# Designing a minibinder for a Rhabditida WD-repeat protein

The target is a WD-repeat domain-containing protein from Rhabditida, possibly just one domain of it.

Target sequence: INCINVLRKQVIVGTFLGQMLFYSTVTGQLMVEVNAHVRQINAIAVAPESAYVMSASEDSVVRIWKLHTRKPDVYRVEWRHSEVLENMPLMGAQFTNGRGSAFVVAAYDYAKLFFYRIVKKPVSSTRD

Starting binder sequence: GPYPVVERVPIDINNPRDLRRLVELIRETNEEAREEAARLAAAGISPDEYDAGDVKPPPGAASQ

Predicted complex (target, then binder):
């Protein structure tokens, strides 16, 4: 165990091997295992209103995931977004609101923080 | 299609202007998040059903 957080009755553990492990606070059972990164996870943050989870890793990648627990038969973690901060091992991450529409990431030995915000889809590309 | 563009803003923690900019960005995005939550609540839509920054209501919103 390298880092820990809680969301929607799940304890979320970030490991030295880059895994996120989701344990039920009700039963103590391992519900989901996600191979989120290729190096240790140094920070896990949560946005409770959207059930977002953010993982930041020594592998210089930050990922955003959605935790699905609303339906009785479904406990799953869905990837939503990744950002790579090339050659910058990440040491910290935090959402700046409960919706998860903005977040900050900190790299080891850098005098910079990286603020991220979600913007509208590109106008000419809003088609997708 | 999901997949909003994510804007990155580097903030030099040794630069007071950058710190002021960070505060302004946090305030702006928090206000936007509150406004989005209010719109979803008025439409009877759970925030869990949509990603942050989604510009379209869910398909069932008009029937609620």
């Amino acid at each position: 165990i390298n880092c820990i957080n809680v969301l929607r009755k799940q304890v979320i553990v970030g490991t030295f091997l880059g895994q996120m492990l989701f344990y039920s606070t009700v039963t103590g059972q391992l519900m989901v295992e996600v191979n989120a990164h290729v190096r240790q996870i140094n920070a896990i943050a949560v946005a409770p209103e959207s059930a977002y989870v953010m993982s930041a890793s020594e592998d210089s990648v930050v990922r955003i995931w959605k935790l699905h627990t609303r339906k009785p038969d479904v406990y799953r973690v869905e990837w939503r977004h990744s950002e790579v901060l090339e050659n910058m091992p990440l040491m910290g991450a935090q959402f700046t609101n409960g919706r998860g529409s903005a977040f900050v990431v900190a790299a080891y030995d850098y005098a910079k923080l990286f603020f991220y915000r979600i913007v509208k889809k590109p106008v000419s590309s809003t088609r997708d | 299609g999901p997949y909003p563009v994510v804007e990155r803003v580097p903030i030099d923690i040794n630069n007071p202007r950058d710190l002021r900019r960070l505060v302004e960005l946090i305030r702006e995005t928090n206000e936007e998040a509150r406004e989005e939550a209010a719109r979803l609540a008025a439409a009877g839509i759970s925030p869990d059903e949509y990603d942050a920054g989604d510009v379209k209501p869910p398909p069932g919103a008009a029937s609620q």

All structures and outcomes here are computed predictions about the interface, not measurements.

## The binder's helix and strand

Round 1 makes the edit Glu36Asp in the binder's helix, where the glutamate forms a salt bridge with target Arg99. At first pass, the edit seems neutral for predicted binding, so the starting design remains the reference, the best design so far. The shorter aspartate pairs with target Lys120 instead, and one salt bridge probably substitutes for the other.

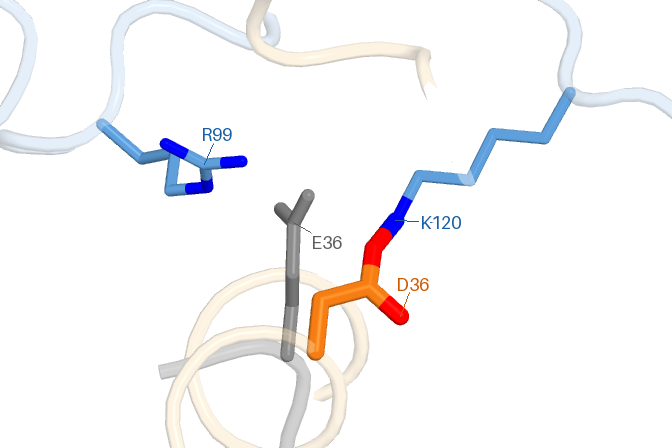
Glu36Asp beside target Arg99 and Lys120, with the old side chain gray, the new one orange and target residues blue. In every panel, a dashed line is a polar contact in that particular model; some don't hold up in repeat predictions, and the text doesn't count them.

Round 2 combines Val6Leu, Leu22Met, Ala33Arg and Val55Met. In the reference, strand residue Val6 touches target His81 and Tyr116, helix residues Leu22 and Ala33 meet target Phe115 and Asn97/Arg99 respectively, and loop residue Val55 grazes target Lys120. Computed against the reference, the set is negative for binding and is dropped. Each new side chain finds extra partners, with Arg33 bridging to target Glu49, but binder Glu32 loses its salt bridge to target Arg117. No single edit can be blamed.

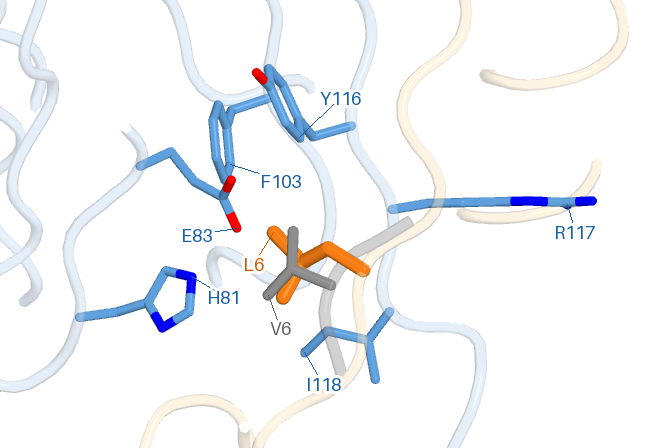
Val6Leu among target His81, Glu83, Phe103, Tyr116, Arg117 and Ile118.

Round 3 tests Glu32Arg, replacing the helix glutamate that pairs with target Arg117. With this edit, predicted affinity falls. Arg32 finds no lasting partner. Reversing the charge likely turns attraction into repulsion, and a new bridge from binder Glu7 to the same arginine does not make up for it.

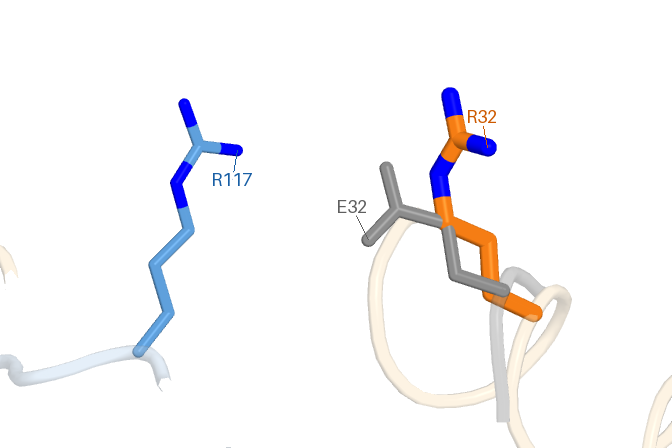
Glu32Arg near target Arg117.

Round 4 tests Glu7Gln in the strand. Glu7 lies against target Arg117, and their backbones hydrogen-bond. The variant's modelled interaction keeps the strength of the reference, which stays in place. Glutamine preserves both contacts, suggesting that this position contributes through backbone and shape more than charge.

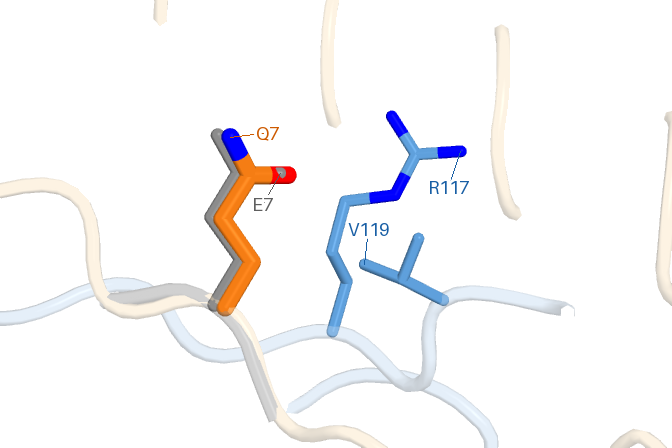
Glu7Gln with target Arg117 and Val119.

Round 5 tests Leu25Phe, where the helix leucine rests against target Phe115. According to the model, the edit likely diminishes binding. Phenylalanine touches the same residue, so the contacts do not explain the loss; its larger ring may fit less comfortably.

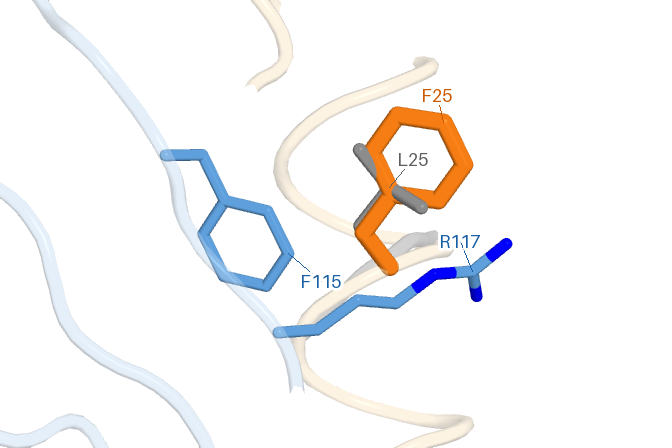
Leu25Phe with target Phe115 and Arg117.

## The loop after the helix and the Phe115 region

Round 6 tests Ser46Pro, at a loop serine that hydrogen-bonds to target Arg70. The edit seems neutral for predicted binding and is not kept. Proline has no hydroxyl but still leans against the arginine, so the hydrogen bond appears dispensable.

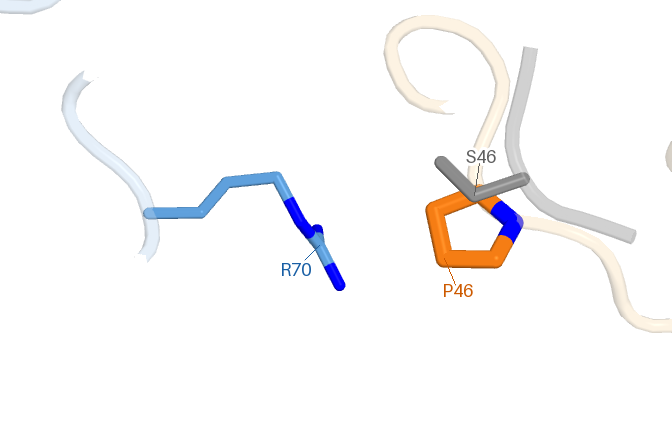
Ser46Pro beside target Arg70.

Round 7 tests Asp12Val at the end of the strand, where the aspartate only brushes target Ala111 and Lys112. The computed outcome is strongly negative for binding, and the model can no longer place the binder reliably. Such light contacts cannot explain this. Asp12 may shape the binder's own chain between Ile11 and Ile13, which both make backbone hydrogen bonds to the target.

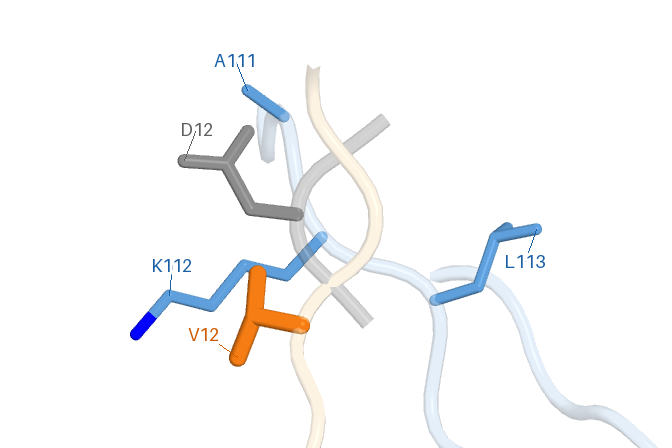
Asp12Val, overlaid on the earlier design's pose, near target Ala111, Lys112 and Leu113.

Round 8 tests Leu22Asn, at another helix leucine lying against target Phe115. With asparagine introduced, predicted affinity falls. The new side chain hardly reaches the ring, and a short polar amide is probably a poor cover for this hydrophobic surface.

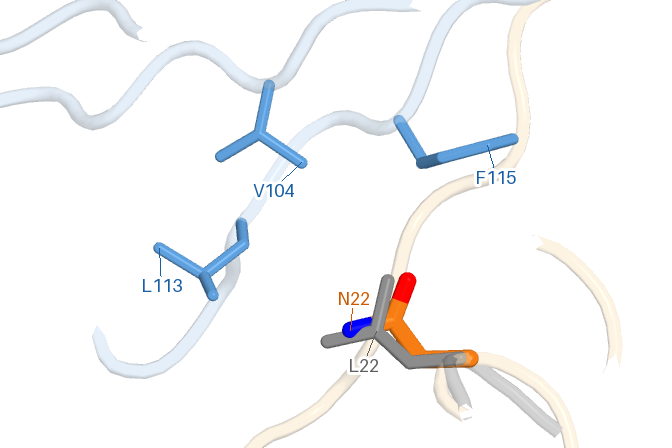
Leu22Asn facing target Val104, Leu113 and Phe115.

Round 9 combines Leu25Glu, Thr29Lys, Pro47Asp and Asp51Leu. Leu25 touches target Phe115, Thr29 meets target Ala102 and Arg117, Pro47 sits against target Arg99, and Asp51 bonds to target Tyr52 and Arg80. The modelled interaction loses strength against the reference. Glu25 bridges to target Arg117, but binder Glu28 and Glu32 stop doing so. Lys29 makes only glancing contact, Asp47 lands near the like-charged target Glu49, and Leu51 trades polar bonds for packing. Any of these could contribute.

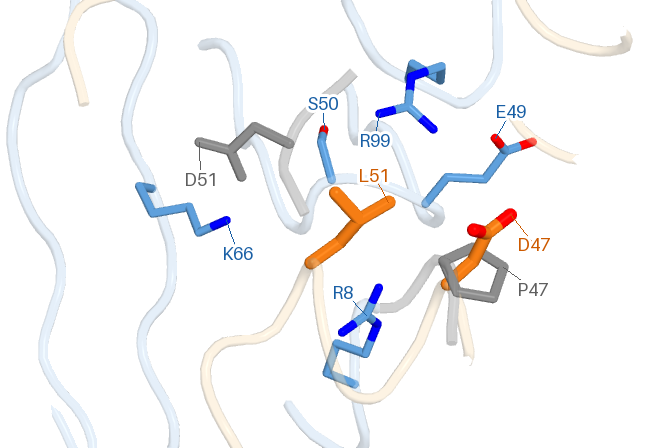
Asp51Leu and Pro47Asp near target Arg8, Glu49, Ser50, Lys66 and Arg99, with the old binder overlaid on the new pose.

## The N-terminal loop and the strand–helix face

Round 10 tests Pro4Leu in the loop before the strand, where proline touches target Ile118. The model indicates that the edit likely enhances binding, and this variant becomes the reference. Leu4 keeps that contact, reaches target Ile64, Arg80 and His81, and makes backbone hydrogen bonds with the latter two. Leucine offers both a longer hydrophobic side chain and the backbone NH that proline lacks, and either may help.

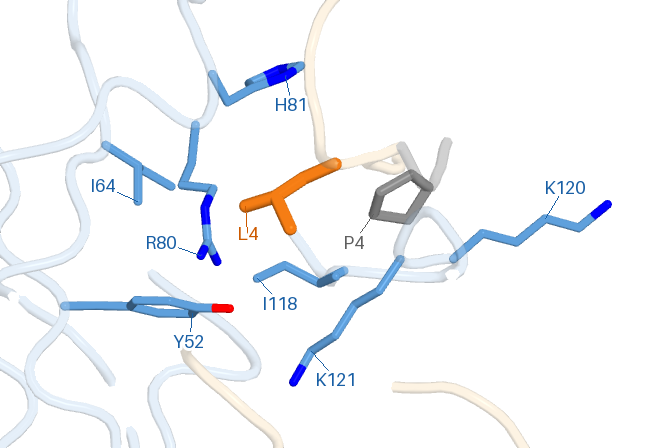
Pro4Leu among target Tyr52, Ile64, Arg80, His81 and Ile118.

Round 11 tests Leu25Ile, again at the leucine against target Phe115. The edit seems to hurt predicted binding. Isoleucine still touches the ring, although binder Leu4 and Val6 lose some packing. Since phenylalanine also fares worse here, shape probably matters beyond hydrophobicity.

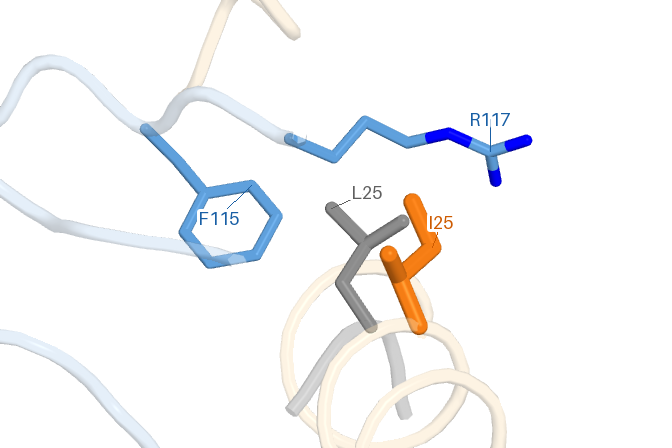
Leu25Ile with target Phe115 and Arg117.

Round 12 tests Pro2Arg, at a proline resting on target His81. Computed against the reference, the outcome is flat for binding, and the edit is not kept. Arginine only skims target Arg80, suggesting that the proline's contact contributes little.

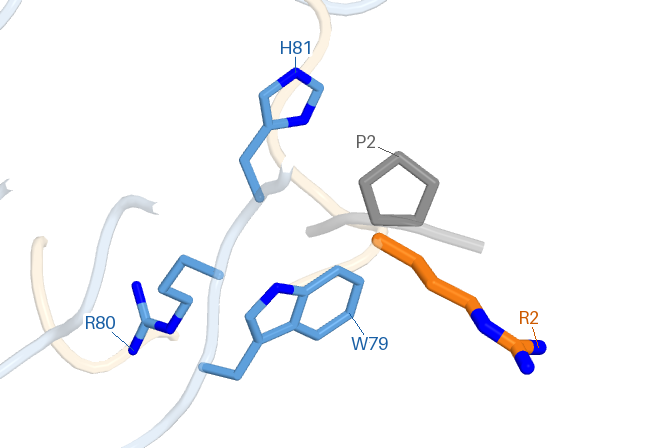
Pro2Arg near target Trp79, Arg80 and His81.

Round 13 combines Arg8Met, Leu25His, Glu28Ala and Asp48Ser. Binder Arg8 bonds to target Glu83, Val84 and Tyr116 and lies along Phe114. Leu25 touches target Phe115, while Glu28 and Asp48 pair with target Arg117 and Arg8 respectively. With all four edits, predicted affinity holds steady, and the reference is unchanged. Met8 retains the aromatic contacts and His25 still meets Phe115, but the salt bridges of the replaced residues disappear. Those bridges may matter little, although the edits could offset one another.

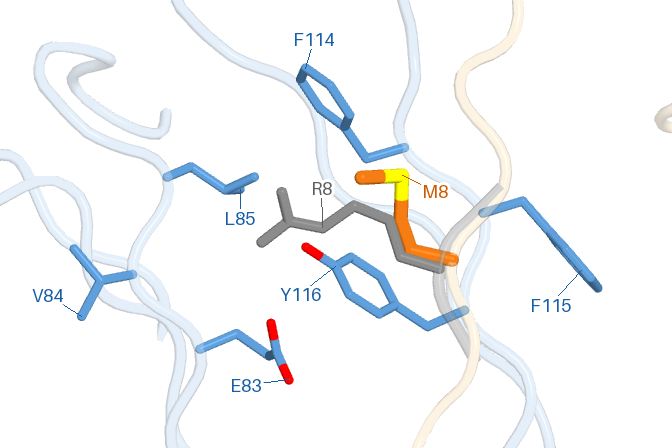
Arg8Met with target Glu83, Val84, Phe114 and Tyr116.

## The binder's loops and their neighbours

Round 14 tests Gln64Val at the C terminus, where glutamine grazes target Ile118 and Lys120. The modelled interaction keeps the strength of the reference, and the edit is set aside. Valine makes no persistent contact, as might be expected of a loose chain end.

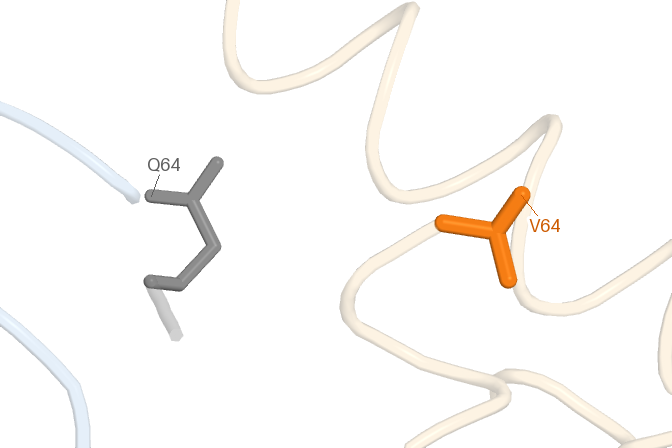
Gln64Val, with the old binder overlaid on the new pose and no target residue close enough to draw.

Round 15 tests Ala52Pro in the long loop after the helix. In the reference, the alanine's backbone hydrogen-bonds to target Arg80. By the model's account, the edit likely enhances binding, and it is carried forward. Pro52 gives up that bond and nestles among target Ser50, Tyr52, Arg99, Ser101 and Ile118. Its ring probably fills this hollow while stiffening the loop.

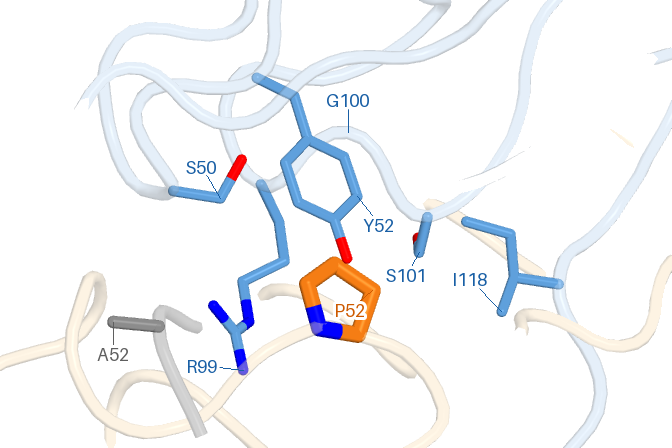
Ala52Pro among target Ser50, Tyr52, Arg99, Ser101 and Ile118, with the old binder overlaid on the new pose.

Round 16 combines Tyr3Ser, Ala37Leu, Ser46Pro and Val55Glu. Tyr3 touches target Trp79, helix residue Ala37 brushes target Glu49, Ser46 now has no stable partner, and Val55 touches target Val123. The set seems to help predicted binding and becomes the reference. Leu37 lies against target Glu49 and Arg99, and binder Asp51 gains contacts with target Tyr52 and Arg80, while Ser3, Pro46 and Glu55 touch little or nothing. The leucine is a plausible contributor, but no variant isolates it.

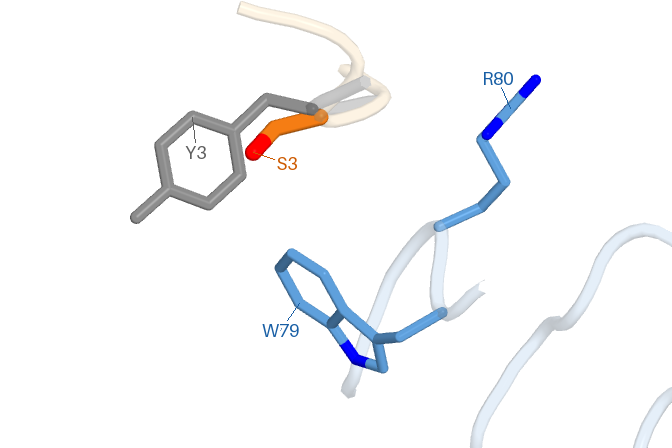
Tyr3Ser near target Trp79 and Arg80.

Round 17 combines Val5Lys, Val6Thr, Arg39Tyr and Gly53Asp. Val5 pairs its backbone with target Val119 and also touches Lys121 and Pro122. Val6 meets target His81, Glu83, Tyr116 and Ile118, Arg39 has no lasting partner, and Gly53 skims target residues 119–121. The computed outcome is flat for binding, so the reference stands. Lys5 keeps only the backbone bond, and Tyr39 stays unengaged. Thr6 hydrogen-bonds to target Glu83, and Asp53 to the backbone of target Lys121. New polar bonds may balance lost packing.

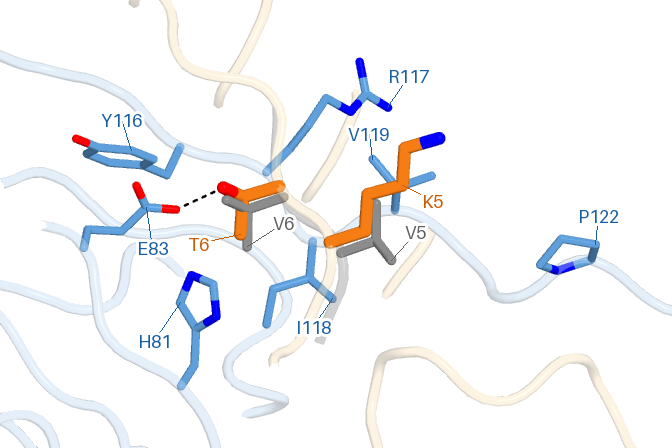
Val6Thr and Val5Lys with target His81, Glu83, Tyr116, Ile118, Val119 and Pro122.

Round 18 returns to Pro2Arg, with the proline now only brushing target Arg80 and Lys121. Predicted affinity holds steady, and the edit is not adopted. Arg2 lies against target Arg80, where added contact may be cancelled by like charges.

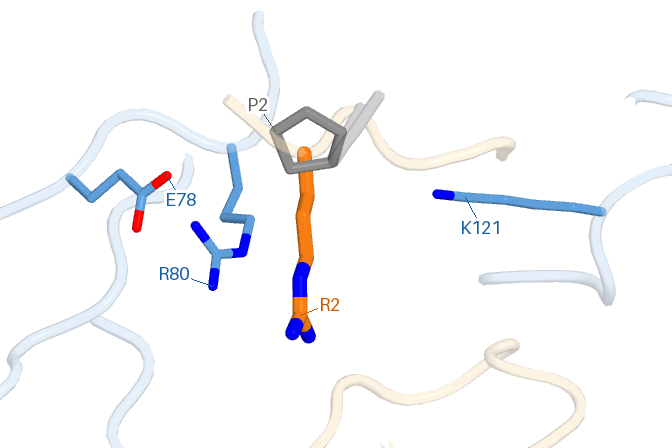
Pro2Arg near target Glu78, Arg80 and Lys121.

Round 19 revisits Glu36Asp, with the glutamate still paired to target Arg99. The modelled interaction matches the reference in strength, so glutamate stays. This time aspartate keeps the bridge to Arg99, suggesting that either acid can serve on this basic surface.

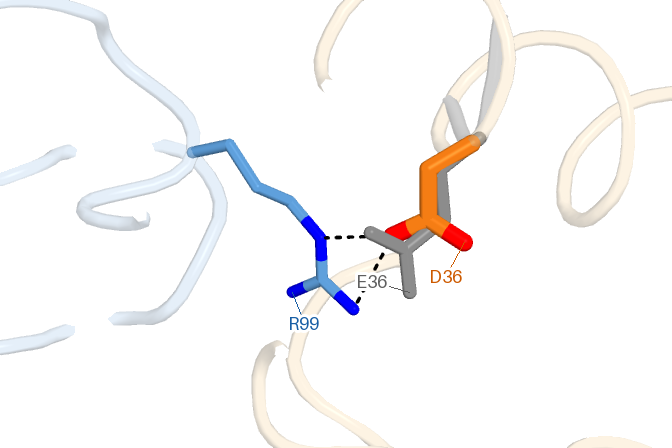
Glu36Asp beside target Arg99.

## What the target asks of a binder

The best design is the one from round 16, carrying Tyr3Ser, Pro4Leu, Ala37Leu, Ser46Pro, Ala52Pro and Val55Glu. It is predicted to bind far better than the start, with a confidently modelled interface.

Final binder sequence: GPSLVVERVPIDINNPRDLRRLVELIRETNEEAREELARLAAAGIPPDEYDPGDEKPPPGAASQ

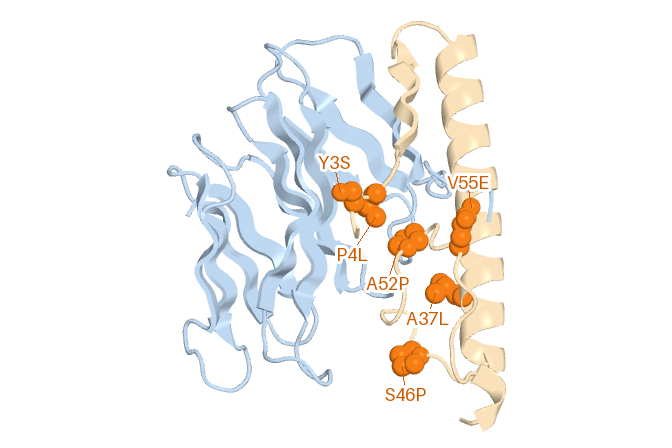
The whole final complex, with the target pale blue, the binder pale orange and side chains that differ from the start as orange spheres.

The predictions favor a binder that pairs edge to edge with a target strand. Binder residues 5, 7, 9, 11 and 13 hydrogen-bond through their backbones to target Val119, Arg117, Phe115, Leu113 and Ala111. Some side chains along this stretch can vary, as Gln7 shows, but Asp12 is best retained despite its slight contact.

On the helix, the predictions favor leucines at binder positions 22 and 25, which cover target Phe115 together with Ile26. They also favor an acid at 32 facing target Arg117, and accept either acid at 36 near target Arg99. In the loops, the clearest predicted gains come from Leu4, beside target Ile64 and His81, and Pro52, between target Tyr52 and Arg99. Both bring nonpolar side chains against target Ile118. Leu37 may add to this, whereas positions 2, 46 and 64 appear tolerant.

The predictions argue against valine at binder position 12, asparagine at 22, phenylalanine or isoleucine at 25, and a positive charge at 32.